# Editing a minibinder against a bacterial CdiA-CT RNase A domain

Our target was the bacterial CdiA-CT RNase A domain-containing protein from Candidatus Aeolococcus gillhamiae.

Target sequence: MELDGGLRLRRPMAVEPLAVYERRGDGHTVSRHCGTTPQAEAQRLREHPWLPATGSFPDVATAQRCVETCVALNRAKVERWRRGGRPRLAIGVTMDEVIGNELRRDRWEVGRPPLPATSVRVVLKRHRGYRSGFAVLTAYPVNQNGRHPLSIHP

Starting binder: MTVDLSLLTPAERRELMRRYRRKFRAIARNNPDFDLEDPEARYSLERYVFISAIRELERRTGKRFARR

Predicted complex (target, then binder):
Amino acid sequence: MELDGGLRLRRPMAVEPLAVYERRGDGHTVSRHCGTTPQAEAQRLREHPWLPATGSFPDVATAQRCVETCVALNRAKVERWRRGGRPRLAIGVTMDEVIGNELRRDRWEVGRPPLPATSVRVVLKRHRGYRSGFAVLTAYPVNQNGRHPLSIHP
Amino acid sequence: MTVDLSLLTPAERRELMRRYRRKFRAIARNNPDFDLEDPEARYSLERYVFISAIRELERRTGKRFARR
Repeated sequence: MELDGGLRLRRPMAVEPLAVYERRGDGHTVSRHCGTTPQAEAQRLREHPWLPATGSFPDVATAQRCVETCVALNRAKVERWRRGGRPRLAIGVTMDEVIGNELRRDRWEVGRPPLPATSVRVVLKRHRGYRSGFAVLTAYPVNQNGRHPLSIHP
Repeated sequence: MTVDLSLLTPAERRELMRRYRRKFRAIARNNPDFDLEDPEARYSLERYVFISAIRELERRTGKRFARR
């Protein structure tokens, strides 16, 4: 029955546990964007004067869920990208709840705290070492209300 | 800040671009998690690198190309 008239489901686009990408040197979501304090976010802005903002999920589990949701909802775009030759793809999703925060440089400069974020940006990079054909290079929360639209559009 | 590129000789423009490219690549290489696919982030890096390269050229040449 499940195979008759019902297609065998295509193998899901497997997103590894984010720590796997970190361990292999292929991604930085966990170290840069999970569980960081407002003080650590501020320090990151201080150390990287070119950086306009930085964001943090509360924990790795939240980041994992957001990334998996983002990839699933963008499945067609990811499939098209995998057939092409472009080395990276940026995708996004807006969740129905707060999933982290974003500290923008202009707010940090006037002493204002990070803003709550409901949106997530995920950057995939083409990588033959994963069954999916990609690694999650980075993912982070985005506060759309405090950002220019260009920050959301790849 | 305003940079008047007409003040640079062709040689100085080539040197500026060489410094710009070198600095851009170094920062990108040393910061692999920096999201160059985000236009705002890329613009911020480009602006930072350009201003830095101009200041280096001003120090090397003794000229002033940038105004506030």

Nothing was measured in a lab: every structure and every effect came from computational prediction.

## 1. Glu40 and Leu57

The first candidate put phenylalanine in place of Glu40 and isoleucine in place of Leu57, both in the binder's second helix. Glu40 had rested against the target's Pro52 and formed salt bridges with its Arg104 and Arg147; Leu57 had no lasting target contact.

The pair was computed to be favorable, and this became the incumbent, our best design so far. Phe40 lay against target Arg147 and His148, while binder Asp35 and Glu37 gained packing on target Arg121 and Ala90, respectively. Aromatic packing may have outweighed the salt bridges, though the two edits shared the credit.

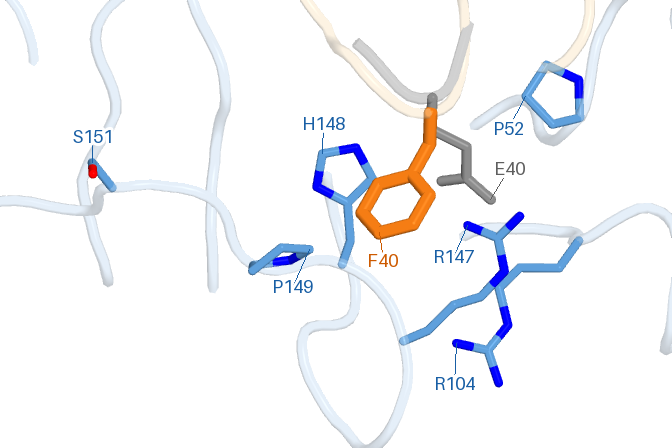
Phenylalanine (orange) in place of Glu40 (gray), with target residues in blue, including Pro52, Arg104, Arg147 and His148. Throughout, dashed lines are the polar contacts of just the one model drawn; some don't hold up in repeat predictions, and the text doesn't count them.

## 2. Ser44

Next came glycine in place of Ser44, a binder residue that hydrogen-bonded to the backbone of target Trp50 and touched Pro52.

The modelled interaction got much weaker, and no reliable binding arrangement emerged. Glycine lacks a hydroxyl and tends to loosen helices, and either could have mattered.

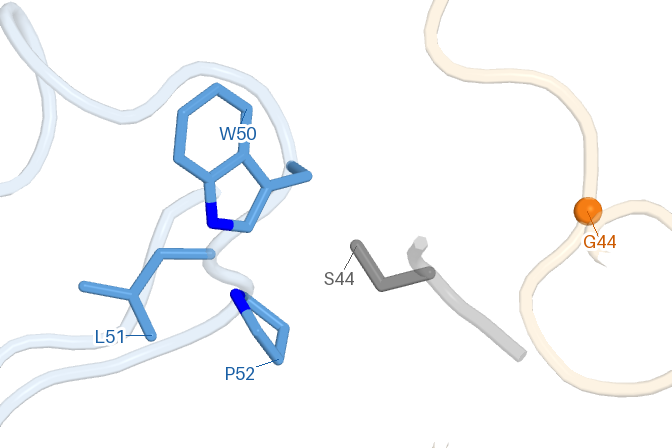
Glycine in place of Ser44, overlaid on the earlier pose beside target Trp50, Leu51 and Pro52.

## 3. Phe34 and Tyr48

This binder carried tryptophan in place of Phe34 and methionine in place of Tyr48. Both original rings leaned on target Trp50, with Phe34 also reaching the target's Leu51 and Tyr48 its Pro49.

It came out far behind in the prediction, with its placement uncertain. A bulkier ring at 34 or a missing ring at 48 may have spoiled the fit around Trp50.

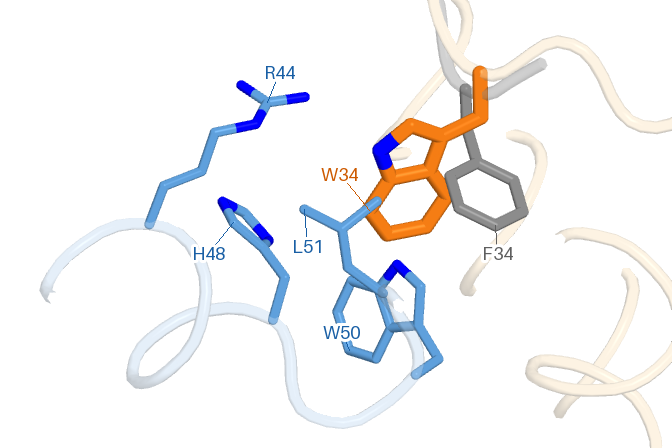
Tryptophan in place of Phe34, superimposed on the earlier pose near target Trp50 and Leu51.

## 4. Phe34 and Ala41

Here the binder had histidine in place of Phe34 and proline in place of Ala41. The phenylalanine had covered target Trp50 and Leu51; the alanine only grazed target Pro52.

The edits were predicted to be strongly deleterious, leaving no dependable complex. Histidine brought polarity to a hydrophobic contact and proline could have distorted the second helix, so either was a plausible cause.

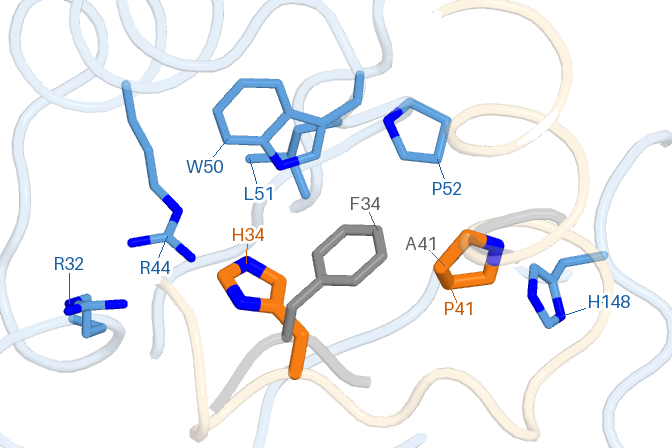
Histidine in place of Phe34 and proline in place of Ala41, overlaid on the earlier pose by target Trp50, Leu51 and Pro52.

## 5. Leu45

What about methionine in place of Leu45, another binder side chain resting on target Trp50?

This was predicted to be neutral, so the incumbent stayed. Met45 kept the contact, and binder Tyr43 picked up target Leu150. One medium-sized hydrophobic side chain apparently stood in for another.

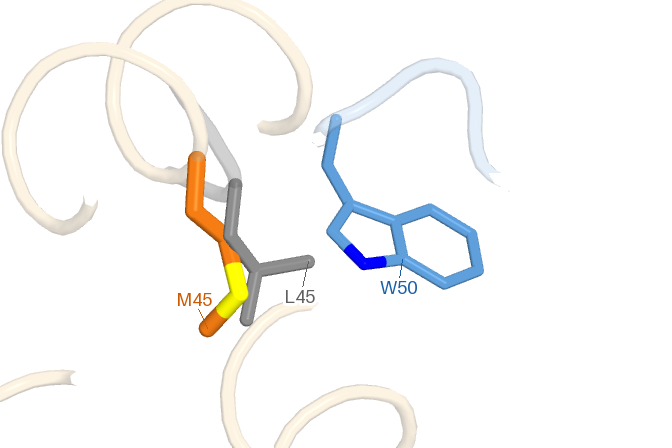
Methionine in place of Leu45, beside target Trp50.

## 6. Ile27

In the binder's first helix, threonine went in place of Ile27, which also touched target Trp50.

The edit was computed to be highly unfavorable, and the binder could not be placed with confidence. Threonine, being smaller and more polar, probably covered the tryptophan ring poorly.

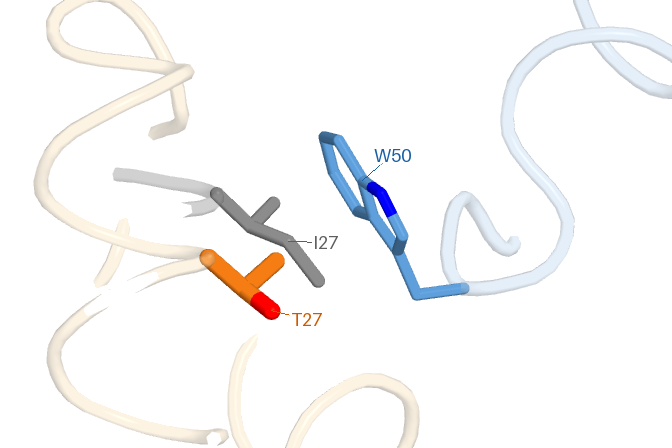
Threonine in place of Ile27, with target Trp50.

## 7. Asp33 and Phe40

This candidate combined glutamate in place of Asp33 with glutamate in place of Phe40. Binder Asp33 had touched target His28 and formed a salt bridge with target Arg32, while Phe40 met the target's Arg147 and His148.

The modelled interaction got weaker, with no trustworthy pose. Undoing the earlier edit at 40 may have cost packing, or the longer acid at 33 may have fitted less well.

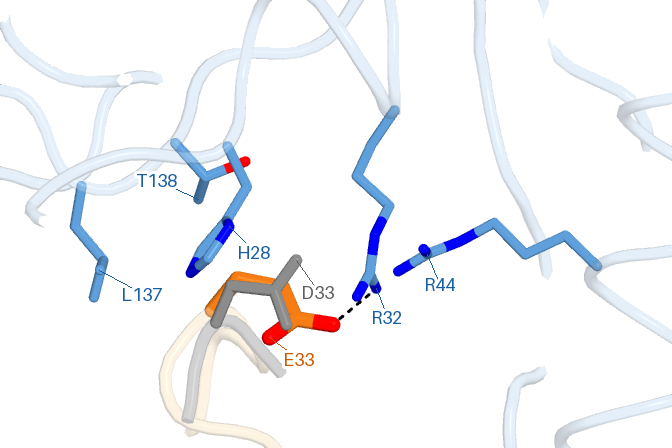
Glutamate in place of Asp33, near target His28, Arg32 and Arg44.

## 8. Asp38

In the binder's loop came serine in place of Asp38, which lay against target Arg121.

The candidate came out ahead in the prediction and became the incumbent. Ser38 only brushed Arg121, and binder Asp35 lost its packing there, but binder Asp33 gained packing on target Arg32 and a salt bridge to target Arg44. The smaller, uncharged residue perhaps let the loop settle differently.

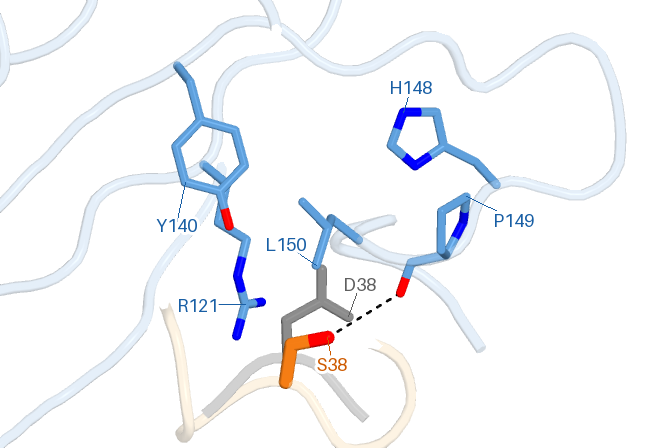
Serine in place of Asp38, with target Arg121 and Tyr140.

## 9. Ala28

Then we had leucine in place of Ala28, a position in the binder's first helix with no consistent target contact.

The edit was predicted to be beneficial and was carried forward. Leu28 made no regular contact either, yet binder Phe34 gained a backbone hydrogen bond to target Arg88, and binder Ala41 settled against target Pro52. The effect was presumably indirect, perhaps through packing within the binder.

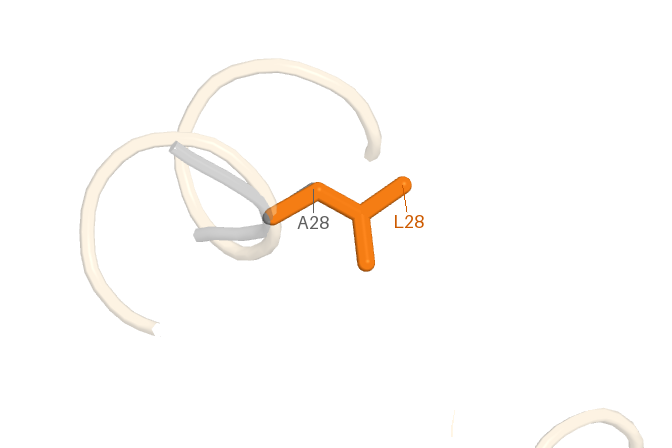
Leucine in place of Ala28, with no target residue near enough to draw.

## 10. Ser44

Glycine in place of Ser44 returned on the updated binder, where the serine still bonded to the backbone of target Trp50 and touched Pro52.

Again the prediction put it far behind. Gly44 merely skimmed those two residues, while binder Phe34 lost target Leu51 and binder Ala41 lost Pro52. That suggested the serine helped hold neighboring contacts in register.

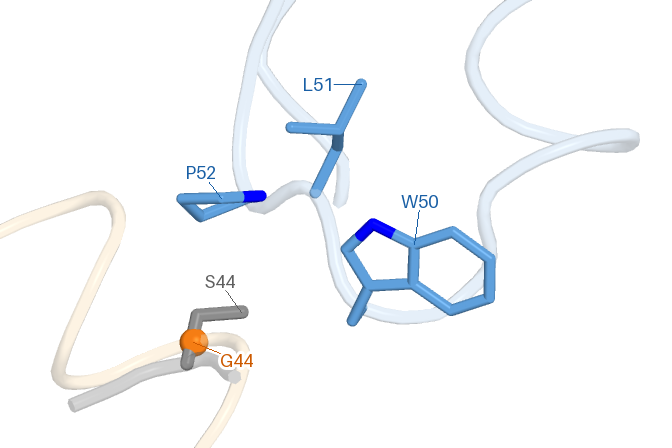
Glycine in place of Ser44, alongside target Trp50, Leu51 and Pro52.

## 11. Glu37

The next edit was aspartate in place of Glu37. This binder loop residue lay across target Arg88 and Ala90 and made a backbone hydrogen bond to target Arg121.

The change was computed to be very unfavorable. Asp37 kept the backbone bond but neither packing contact, and binder Pro32 lost a backbone hydrogen bond to Arg88. In this setting, the shorter side chain seemingly gave up contacts without replacing them.

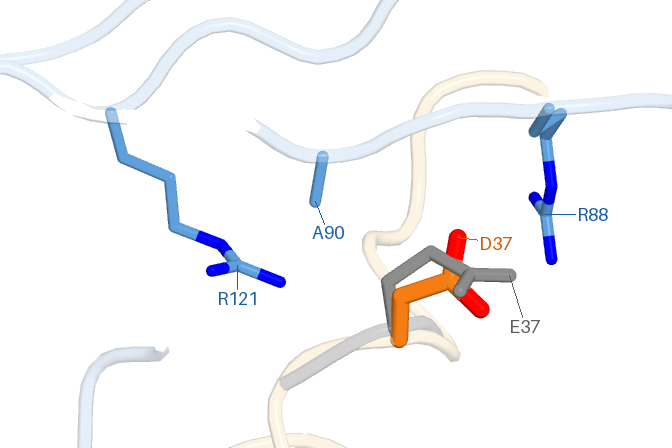
Aspartate in place of Glu37, near target Arg88, Ala90 and Arg121.

## 12. Glu46

This binder had methionine in place of Glu46, a second-helix residue with no persistent hold on the target.

The modelled interaction stayed about the same, and the edit was not kept. Met46 found no steady partner either, which probably explained the indifference.

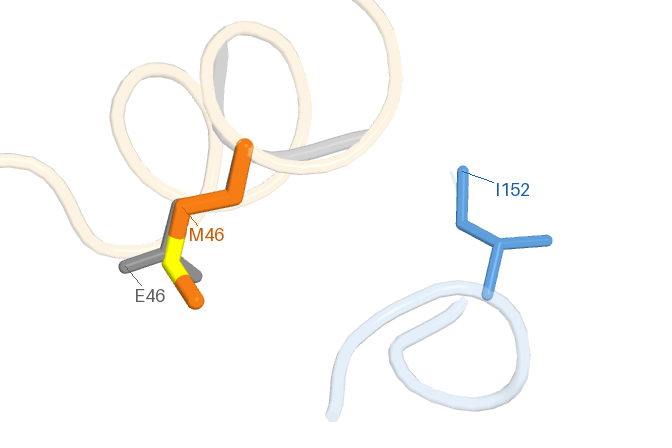
Methionine in place of Glu46, with target Ile152.

## 13. Phe24 and Ala41

Two binder edits arrived together: tyrosine in place of Phe24, which had no stable target contact, and methionine in place of Ala41, which touched target Pro52.

The modelled interaction got stronger, giving us a new incumbent. Met41 spanned target Pro52 and Tyr140, while Tyr24 remained unengaged. Binder Asn31 lost target Trp50, and the loop's backbone bonds to target Arg88 disappeared. Methionine's longer hydrophobic reach was a plausible reason for the gain, but neither edit was tested alone.

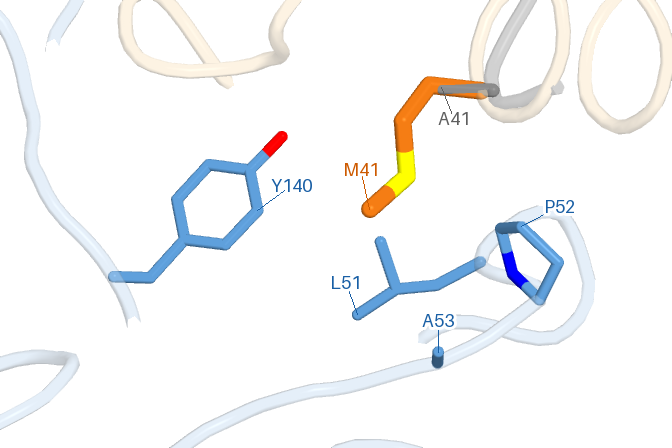
Methionine in place of Ala41, among target Leu51, Pro52, Ala53 and Tyr140.

## 14. Asp33

Next was proline in place of Asp33. By now this binder aspartate touched target His28 and formed salt bridges with target Arg32 and Arg44.

The prediction was strongly deleterious. Pro33 sat against His28 and Arg32, but both salt bridges were gone. Packing alone apparently could not replace the negative charge.

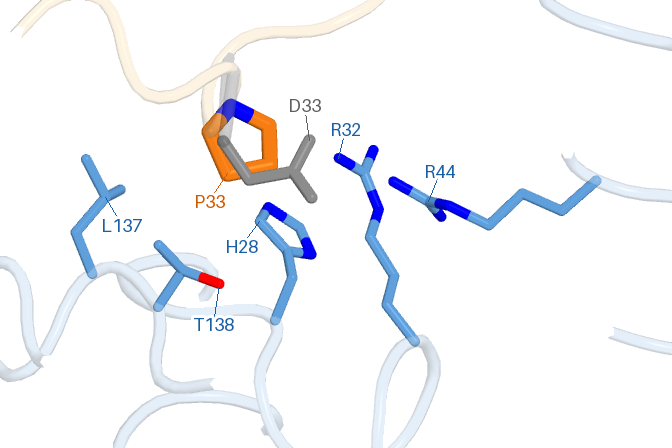
Proline in place of Asp33, beside target His28, Arg32 and Arg44.

## 15. Asp33 and Leu45

Here the binder took alanine in place of Asp33 and aspartate in place of Leu45. Asp33 had engaged target His28, Arg32 and Arg44, and Leu45 had leaned on target Trp50.

The candidate fell far behind in the prediction and had no convincing pose. Removing a charge from the arginines and putting one against the tryptophan could each have contributed.

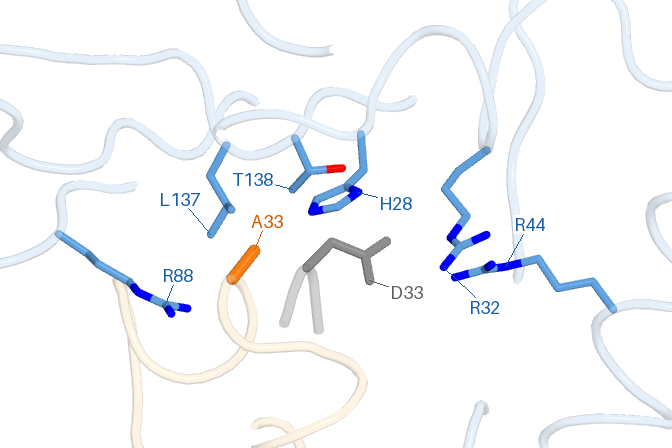
Alanine in place of Asp33, superimposed on the earlier pose near target His28, Arg32 and Arg44.

## 16. Asp33 and Glu37

This binder paired glutamine in place of Asp33 with aspartate in place of Glu37. The former position had bridged target Arg32 and Arg44; the latter had contacted target Arg88, Ala90 and Arg121.

Together they were computed to be highly unfavorable, and the arrangement was uncertain. Glutamine can form hydrogen bonds but not salt bridges, a possible cause, although this candidate alone could not separate the edits.

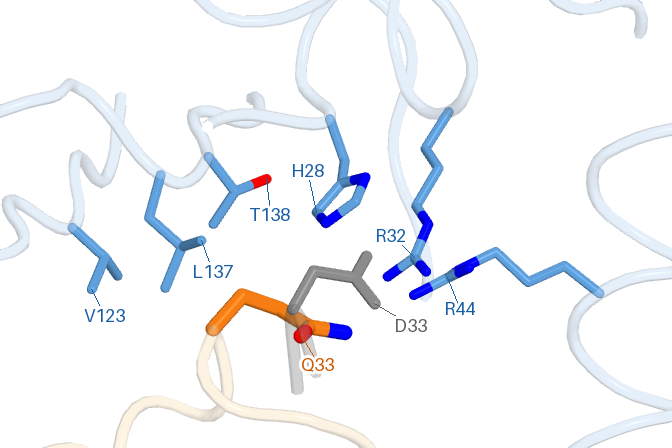
Glutamine in place of Asp33, with target His28, Arg32 and Arg44.

## 17. Glu37

Aspartate in place of Glu37 then came by itself on the current binder. The glutamate still lay on target Arg88 and Ala90, with a backbone bond to target Arg121.

This time the edit was predicted to be neutral, and the incumbent stayed. Asp37 kept the backbone bond and formed a salt bridge with Arg88. That bridge, absent in candidate 11, may have offset the lost packing, so the edit's cost seemed to depend on its surroundings.

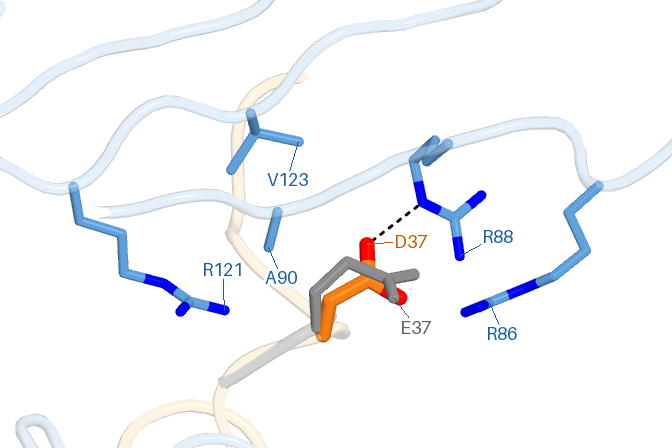
Aspartate in place of Glu37, among target Arg86, Arg88, Ala90 and Arg121.

## 18. Asp33 and Glu37

Now the binder had arginine in place of Asp33, the partner of target His28, Arg32 and Arg44, plus aspartate in place of Glu37, the partner of target Arg88, Ala90 and Arg121.

The modelled interaction weakened sharply, with no credible placement. Because Asp37 alone had been tolerated on this incumbent, suspicion fell on Arg33, a positive charge likely to be repelled by the target's arginines.

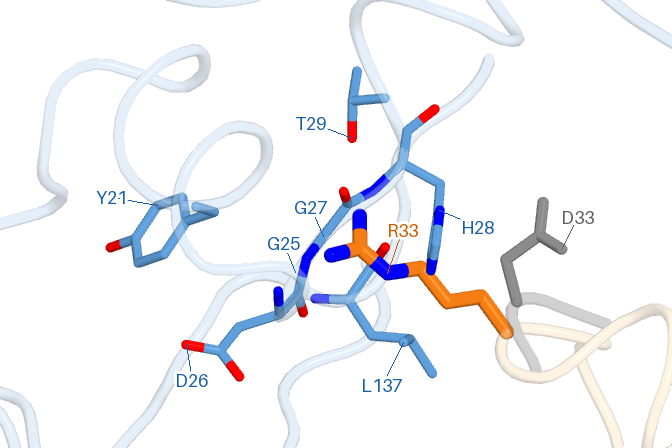
Arginine in place of Asp33, overlaid on the earlier pose near target Asp26, His28 and Leu137.

## 19. Phe40 and Leu45

This binder carried tyrosine in place of Phe40 and arginine in place of Leu45. Phe40 by then rested on target Pro52, and Leu45 on target Trp50.

The pair was predicted to be severely deleterious, and no reliable complex formed. As in candidate 15, a charge at 45 may have disrupted the hydrophobic contact, though tyrosine's added hydroxyl could not be ruled out.

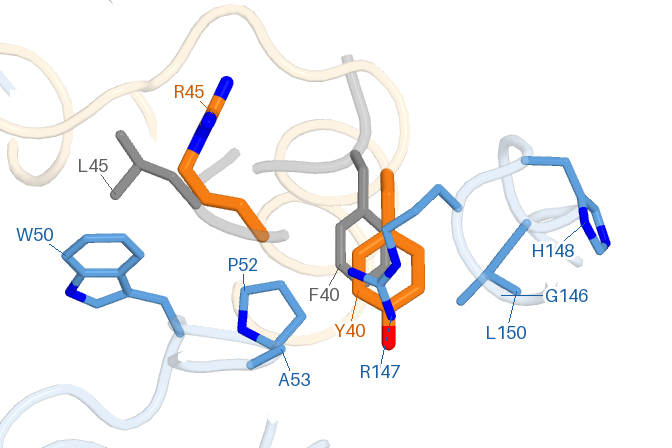
Tyrosine in place of Phe40 and arginine in place of Leu45, with target Trp50, Pro52 and Arg147.

## What the predictions favored

The overall best was candidate 13, which came out far ahead of the start in the prediction, with a confidently modelled interface. It carried Tyr24, Leu28, Ser38, Phe40, Met41 and Ile57.

Final binder: MTVDLSLLTPAERRELMRRYRRKYRAILRNNPDFDLESPFMRYSLERYVFISAIREIERRTGKRFARR

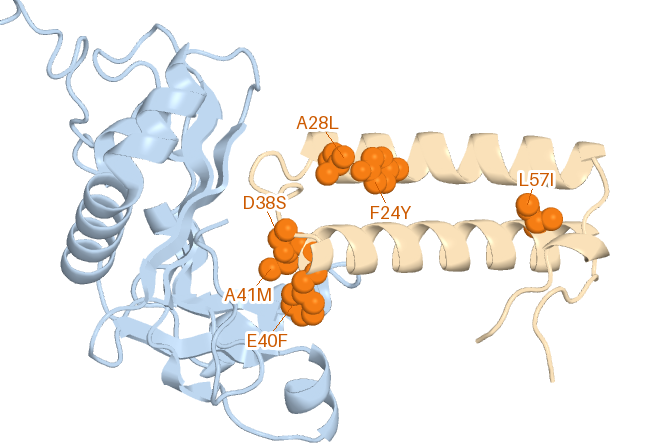
The final complex, with the target pale blue, the binder pale orange and side chains that differ from the start as orange spheres.

So what did this target want? First, the predictions favored hydrophobic cover for its loop from Pro49 to Pro52. Binder Ile27, Phe34, Leu45 and Tyr48 surrounded target Trp50, and methionine was tolerated at 45. Binder Phe40 and Met41, each introduced alongside another edit, covered target Pro52, with Met41 also reaching target Tyr140. Among these side chains, binder Ser44 supplied a small hydrogen-bonding partner for the Trp50 backbone.

Second, they favored acids in the binder's loop facing the target's arginines: Asp33 for Arg32 and Arg44, the never-edited Asp35 for Arg121 and Tyr140, and Glu37 along Arg88 and Ala90. Acid was not preferred everywhere, since serine came out ahead at 38. Leucine at 28 also helped without any steady target contact.

The predictions argued against glycine at 44, threonine at 27 and giving up the aspartate at 33, while aspartate at 37 was risky. With less certainty, because those edits came in pairs, they also disfavored a charge at 45 and replacing the phenylalanine at 34.